The target was a bacterial histidine kinase, possibly a single domain of it.

Target sequence: MDEASIAAAILSGPDAIIAADRDGVVTFWNAGAQRIFGFTAEQAVGESLDLIIPERLRARHWAGWKQVMATGQSRYGTGDLLAVPALRQDGTRISVEFTIHPLRDENGDMAGFAATLRDVTARFEETRQLRRQLAALS

Starting minibinder sequence: QELNVEDLSFDEMDRILDEVEREIREEFARSGSRILNNGQIFQLLSLIYRYLAAGGEINEEFLDALFNFIGSESDARRIFRIFESVLQ

Modelled complex:
Amino acid sequence: MDEASIAAAILSGPDAIIAADRDGVVTFWNAGAQRIFGFTAEQAVGESLDLIIPERLRARHWAGWKQVMATGQSRYGTGDLLAVPALRQDGTRISVEFTIHPLRDENGDMAGFAATLRDVTARFEETRQLRRQLAALS
Amino acid sequence: QELNVEDLSFDEMDRILDEVEREIREEFARSGSRILNNGQIFQLLSLIYRYLAAGGEINEEFLDALFNFIGSESDARRIFRIFESVLQ
Repeated sequence: MDEASIAAAILSGPDAIIAADRDGVVTFWNAGAQRIFGFTAEQAVGESLDLIIPERLRARHWAGWKQVMATGQSRYGTGDLLAVPALRQDGTRISVEFTIHPLRDENGDMAGFAATLRDVTARFEETRQLRRQLAALS
Repeated sequence: QELNVEDLSFDEMDRILDEVEREIREEFARSGSRILNNGQIFQLLSLIYRYLAAGGEINEEFLDALFNFIGSESDARRIFRIFESVLQ
């Protein structure tokens, strides 16, 4: 098993994997991203991440993005699990959890981020329902 | 009186997050001291969103998560007081 075969398996897996450049323009969008968000790679690559970010969140997102790109440092280190609202192509509101990995060019400079995302809408709703049931029992 | 986050709508969650962000930024302006940069504010609001969206309770487990994120007990307590205030 070589590294390329492992990468191909992971990139074709059920989780959304996306990448974006320094400006937040999508550079990679796998089948998992299409299943979760609805956009095809042809529709998403070359577009701003705004396509999946609710308008209300965009200022907050881009302020954080600029901070990370300017400093080259982020508490978003590999393994930090973040949760945010997002939008599908049809306008449906979902919750996504994600981890990110900074991408660096051949000179070591920040080139963007890659991320693995999961649609956790159903899981969050199930958890909320269970907590409601437990609260009713006390 | 504890807020029951299990019943929040998406609009209510979004308003809570917007208000928390606003209060944090006002606290920084008022004190002349910036505890968190814009990236850290995004991460903090992400942590809070998980608790709101999954119907989490504002309890010791949540406080531990804040402390682990911020790394300073005094700063974590300042942020927690803001969050509690918004939920009232």

All structures and outcomes described here were computed, and none was measured.

## Mutant 1

Phenylalanine in place of binder Asp14, with tryptophan in place of Tyr49, was predicted to destabilize binding. Asp14, in the first helix, had formed a salt bridge with target Arg93. Phenylalanine packed against target Pro54, Arg56 and Pro85 but could not pair charges, and binder Asp11 took over the bridge. Trp49, in the second helix, kept the hydrogen bond to target Ser95 but lost contact with Ala83. Either change could have been responsible.

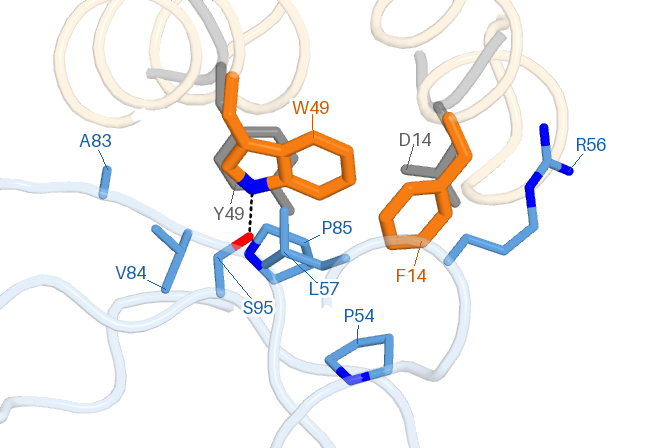
Phenylalanine in place of Asp14 and tryptophan in place of Tyr49 near target Arg56, Pro85 and Ser95, with old side chains gray, new ones orange and target residues blue. Each close-up shows one of several predicted models, with close polar atoms joined by dashes; some don't hold up in repeat predictions, and the text doesn't count them.

## Mutant 2

With histidine in place of Phe42 and tyrosine in place of Ala54, the modelled complex bound less tightly than the parent, the best design so far. Both positions lay in the second helix. The smaller, more polar histidine stayed against target Arg60 and His61 but lost Val84 and Phe98, a hydrophobic patch suited to phenylalanine. Tyr54 added a hydrogen bond to target Glu97 and packing on Arg123, without a net benefit for the pair.

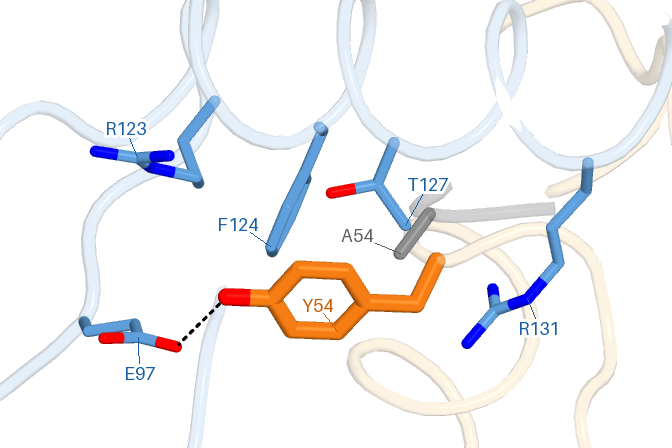
Tyrosine in place of Ala54, with target Glu97, Arg123 and Phe124.

## Mutant 3

Tyrosine in place of Arg15 and valine in place of Ile70 left the predicted stability of the complex about the same. Tyr15 packed against target Arg56, which the arginine had only grazed, while position 70, in the third helix, lost a marginal contact with target Arg75. Both positions appeared peripheral.

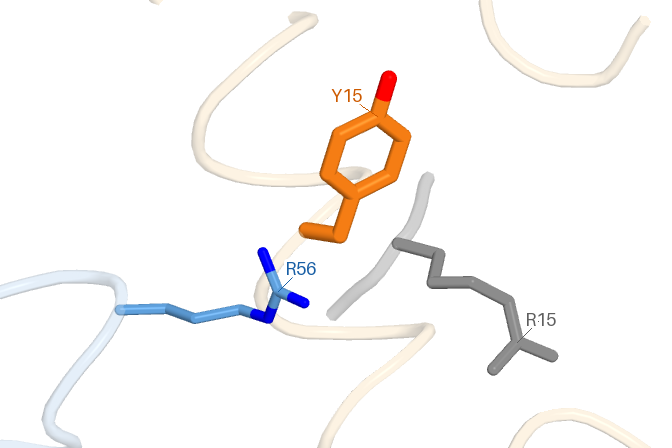
Tyrosine in place of Arg15, beside target Arg56.

## Mutant 4

Histidine in place of Asn38, with alanine in place of Leu45, gave a decrease in computed binding. Asn38, early in the second helix, had rested on target Ala63, whereas histidine only brushed Gly64 and Gln67. Leu45 had lain against target Arg60, whose long side chain offers a greasy surface, and alanine made no lasting contact. Packing thinned at both sites, so neither could be singled out.

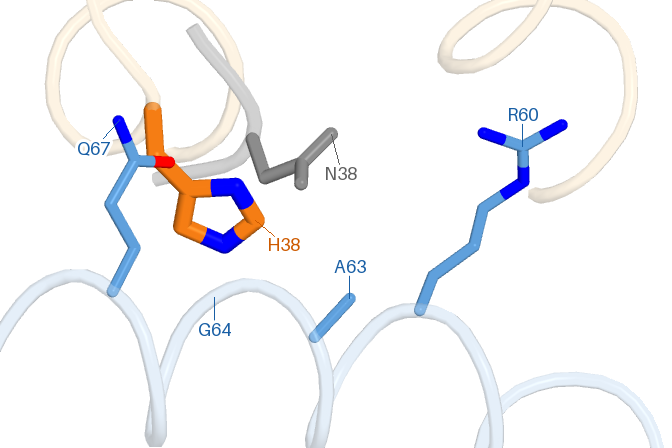
Histidine in place of Asn38, near target Ala63, Gly64 and Gln67.

## Mutant 5

In silico, proline in place of Glu6 and methionine in place of Gly56 raised affinity, and this mutant became the parent. Pro6, in the opening loop, kept the glutamate's contacts with target Arg131 and Arg132 and added a backbone hydrogen bond to Arg128. Binder Met56, like the glycine, hardly reached target Arg131, and Ala54 lost its backbone bond to that residue. Proline may have steadied the loop, but the two changes were never separated.

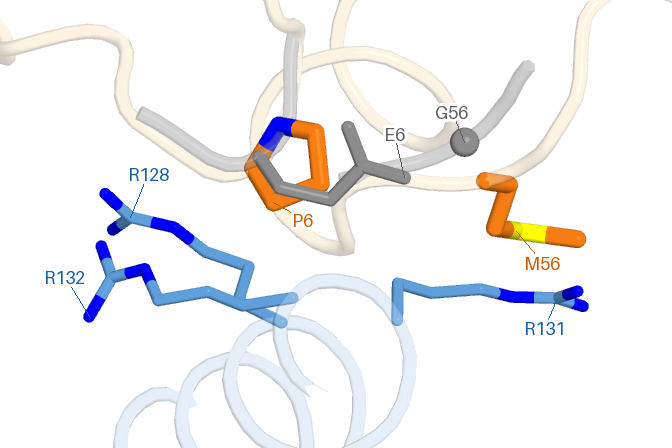
Proline in place of Glu6 and methionine in place of Gly56, with target Arg128, Arg131 and Arg132.

## Mutant 6

The prediction for tryptophan in place of Asp7 and valine in place of Asn38 was greatly reduced binding. Trp7 lay against target Arg128 and Arg132 but gave up the aspartate's salt bridge to Arg132. Val38 touched target Gly64 and Val68 instead of Ala63. Binder Pro6 also lost its backbone bond to target Arg132, and binder Asp18 its bridge to target Arg56. New packing apparently could not replace these polar links, though either change might have caused the drop.

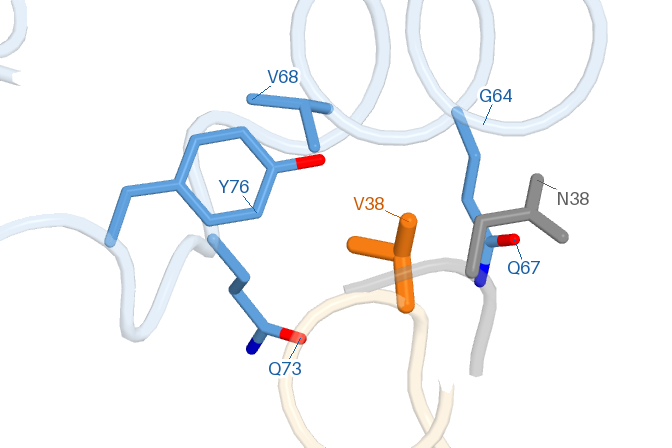
Valine in place of Asn38 near target Gly64, Gln67 and Val68, with the old binder laid onto the new pose.

## Mutant 7

Valine in place of Gln43 was predicted to be neutral for binding. It kept the glutamine's contact with target Leu82 and added Tyr76. This second-helix position evidently did not need a polar side chain, but the extra packing earned nothing, and the parent was kept.

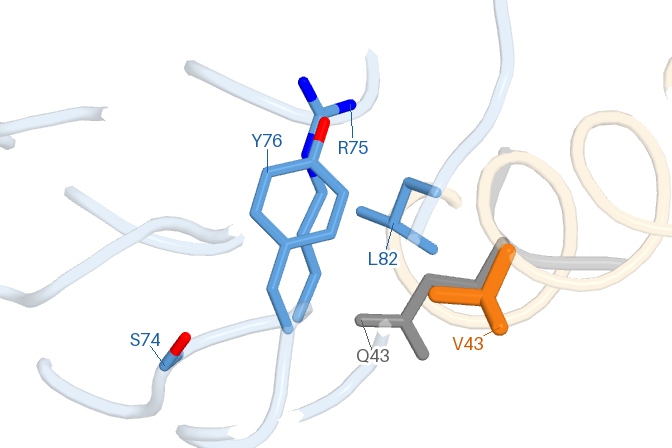
Valine in place of Gln43, with target Tyr76 and Leu82.

## Mutant 8

Carrying methionine in place of Gln43 and tyrosine in place of Ala54, the binder held the target less tightly in the model. Met43 reached beyond target Leu82 to Tyr76 and Ile100, and Tyr54 again hydrogen-bonded to target Glu97. However, binder Ser46 and Arg50 lost their hydrogen bonds to the backbone of target Ala83 and Leu81. Added bulk may have nudged the helix off that strand. Tyr54 had now featured in two setbacks, though never alone.

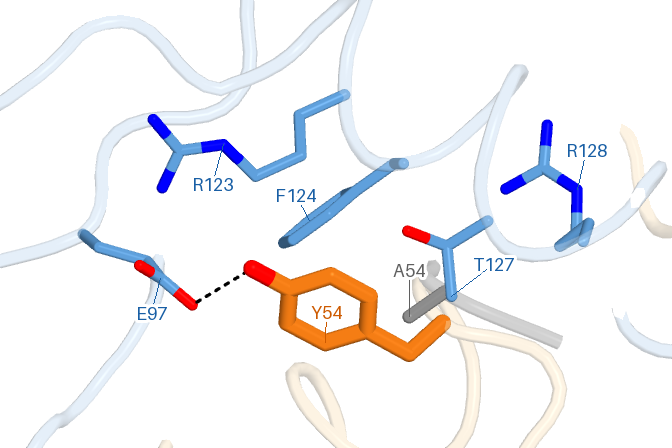
Tyrosine in place of Ala54, with target Glu97, Phe124 and Thr127.

## Mutant 9

Valine in place of Gln43, combined with alanine in place of Ser46, left the computed strength of the complex essentially unchanged. Val43 packed as before. Ala46 had no hydroxyl to offer target Ala83, but it bonded to that residue backbone to backbone and still touched Leu82. The serine hydroxyl therefore seemed dispensable here.

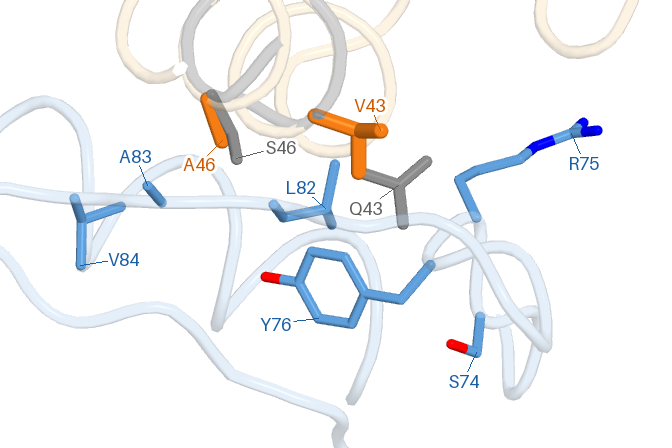
Valine in place of Gln43 and alanine in place of Ser46, with target Tyr76, Leu82 and Ala83.

## Mutant 10

For alanine in place of Asp14 and tyrosine in place of Phe42, predicted binding fell. Ala14 still touched target Arg56 but lost the salt bridge to Arg93. Tyr42 gained a hydrogen bond to target His61 while leaving Val84 and Phe98, as histidine had. This echoed the losses in mutants 1 and 2, suggesting that the charge at 14, the nonpolar ring at 42, or both mattered.

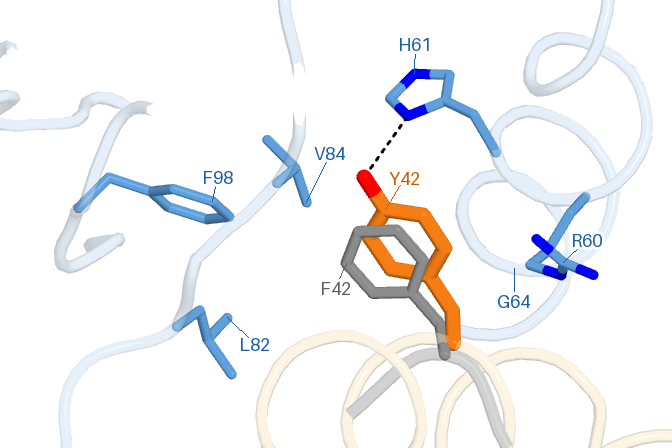
Tyrosine in place of Phe42, with target His61, Val84 and Phe98.

## Mutant 11

Tryptophan in place of Gly39 raised the expected affinity, and this mutant became the new parent. The glycine, near the start of the second helix, had scarcely touched the target. The indole packed against target Gly64, Gln67, Val68, Ser74, Leu82 and Ile100 and hydrogen-bonded to the backbone of Ser74. As the only change, it could take the credit, probably because it filled an empty, largely hydrophobic pocket while finding a partner for its polar NH.

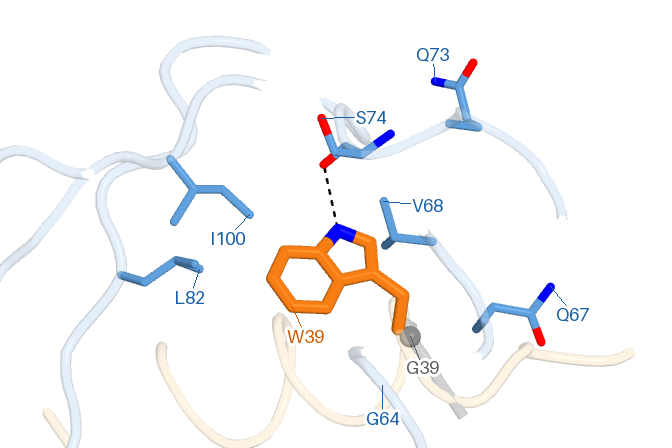
Tryptophan in place of Gly39, among target Val68, Ser74, Leu82 and Ile100.

## Mutant 12

Isoleucine in place of Leu45 and leucine in place of Glu73 made no real difference to predicted binding. Ile45 packed on target Arg60 just as leucine had, so a similarly sized aliphatic group seemed sufficient. Binder position 73, in the fourth helix, had no persistent target contact before or after.

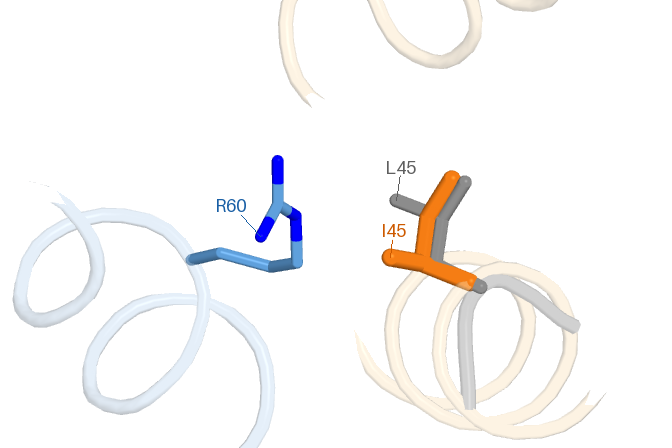
Isoleucine in place of Leu45, beside target Arg60.

## Mutant 13

Aspartate in place of Phe10, with isoleucine in place of Gln43, was computed to be destabilizing. Asp10, in the first helix, kept the contact with target Arg93 and added a salt bridge. Ile43 stayed on target Leu82 but traded Tyr76 for Gly77. Binder Trp39 lost its hydrogen bond to target Ser74, and binder Pro6 lost its contacts with target Arg131 and Arg132. This mutant alone could not show which change was costly.

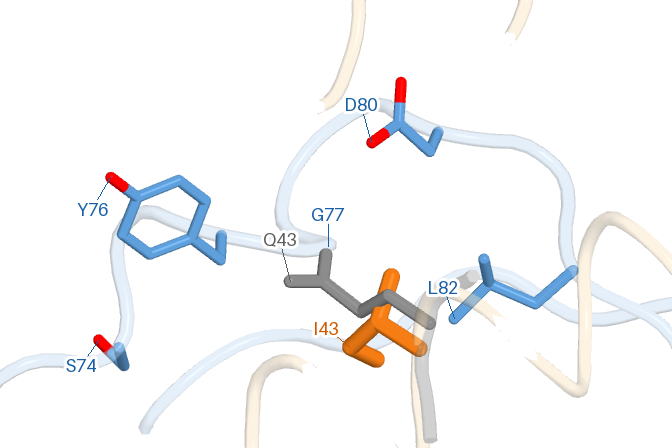
Isoleucine in place of Gln43, with target Tyr76, Gly77 and Leu82.

## Mutant 14

With tyrosine in place of Arg15 and leucine in place of Glu21, the predicted complex was looser than the parent's. Tyr15 removed a positive charge near target Arg56 but made little contact. Leu21, in the first helix, packed on target Arg60 where glutamate had formed a salt bridge. Because Tyr15 had been tolerated in mutant 3, the lost charge pair was the likelier cause.

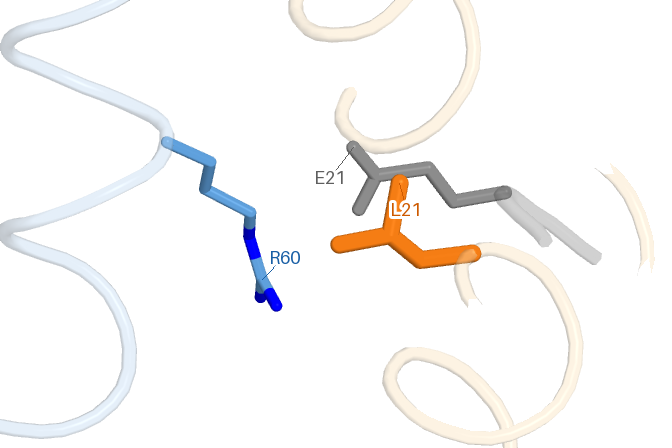
Leucine in place of Glu21, beside target Arg60.

## Mutant 15

Aspartate in place of Phe10 and valine in place of Phe69 left the modelled complex about as stable as before. Asp10 again bridged to target Arg93. Val69, in the third helix, gave up the ring's packing on target Tyr76 and made a backbone hydrogen bond to Arg75. The bond from binder Trp39 to target Ser74 vanished here too, so its loss alone seemed insufficient to explain mutants 13 and 14.

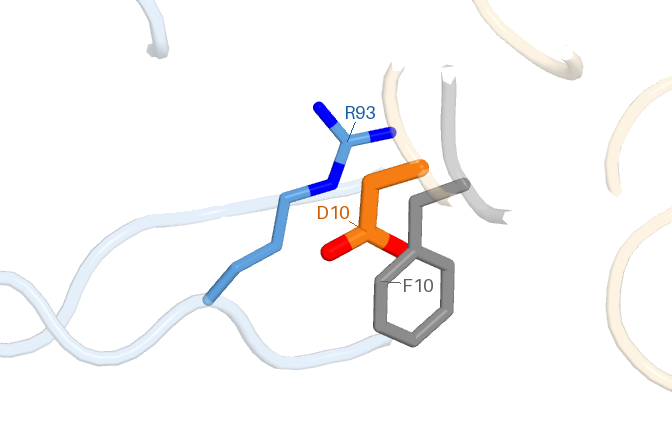
Aspartate in place of Phe10, near target Arg93.

## Mutant 16

Aspartate in place of Phe10, on its own, produced no appreciable shift in computed binding. The salt bridge to target Arg93 formed, but binder Pro6 again lost its hold on target Arg131 and Arg132, perhaps cancelling the gain. This pointed to Ile43 as the liability in mutant 13, although the contacts did not clearly explain why it differed from valine, tolerated before Trp39 was introduced.

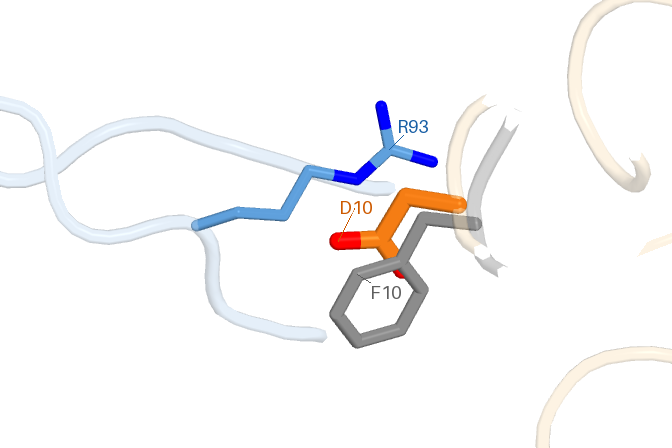
Aspartate in place of Phe10, with target Arg93.

## Mutant 17

In silico, tyrosine in place of Phe10 and glycine in place of Ala54 did not noticeably alter affinity. Tyr10 stayed on target Arg93 and added a hydrogen bond to Glu125. Gly54 only skimmed target Phe124, Thr127 and Arg128, which alanine had contacted properly. The effects may have offset each other, or both may have been small.

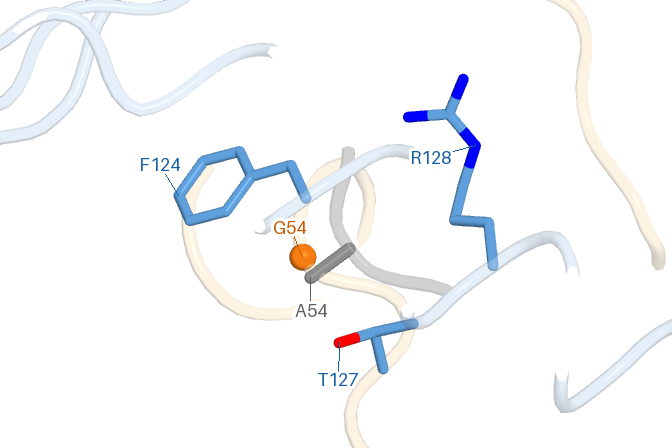
Glycine in place of Ala54, with target Phe124, Thr127 and Arg128.

## Final design

Mutant 11 was the best overall, with a confidently modelled interface and better predicted binding than the start. It carried proline in place of Glu6, tryptophan in place of Gly39 and methionine in place of Gly56.

Final sequence: QELNVPDLSFDEMDRILDEVEREIREEFARSGSRILNNWQIFQLLSLIYRYLAAGMEINEEFLDALFNFIGSESDARRIFRIFESVLQ

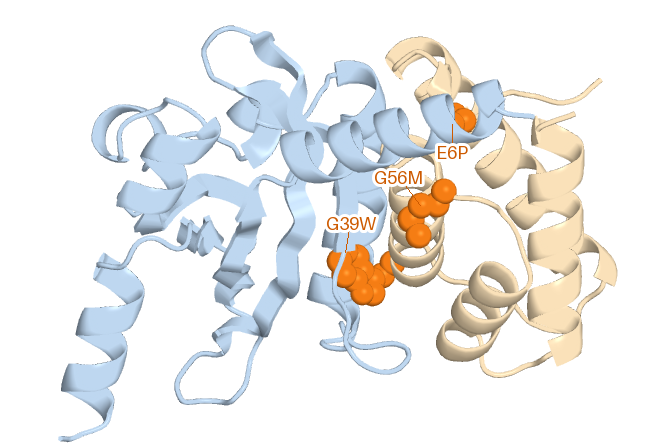
The final complex, with the target pale blue, the binder pale orange and side chains differing from the start as orange spheres.

## What the predictions favored

The predictions favored a second helix with well-fitted hydrophobic side chains. The clearest case was tryptophan at binder position 39, in the pocket lined by target Val68, Leu82 and Ile100. Paired changes also supported keeping Phe42 against target Val84 and Phe98, and leucine or isoleucine at 45 against target Arg60. Binder Tyr49 and Arg50 tied this helix to target Ser95 and Glu97, though neither was tested alone.

Around that core, the target's arginines favored acidic partners: binder Asp7 for target Arg132, Asp14 for Arg93, Glu21 for Arg60, and the untested Asp18 for Arg56 and Arg60. Binder Pro6 and Met56 helped as a pair, while positions 10, 15, 46, 69, 70 and 73 tolerated substitution.

On the evidence of paired changes, the things to avoid were hydrophobic replacements for those acids, more polar rings at 42, alanine at 45, tyrosine at 54, histidine or valine at 38, and isoleucine or methionine at 43. Extra contacts alone often brought no predicted gain, and bulk was best placed where the target had room and existing polar links could survive.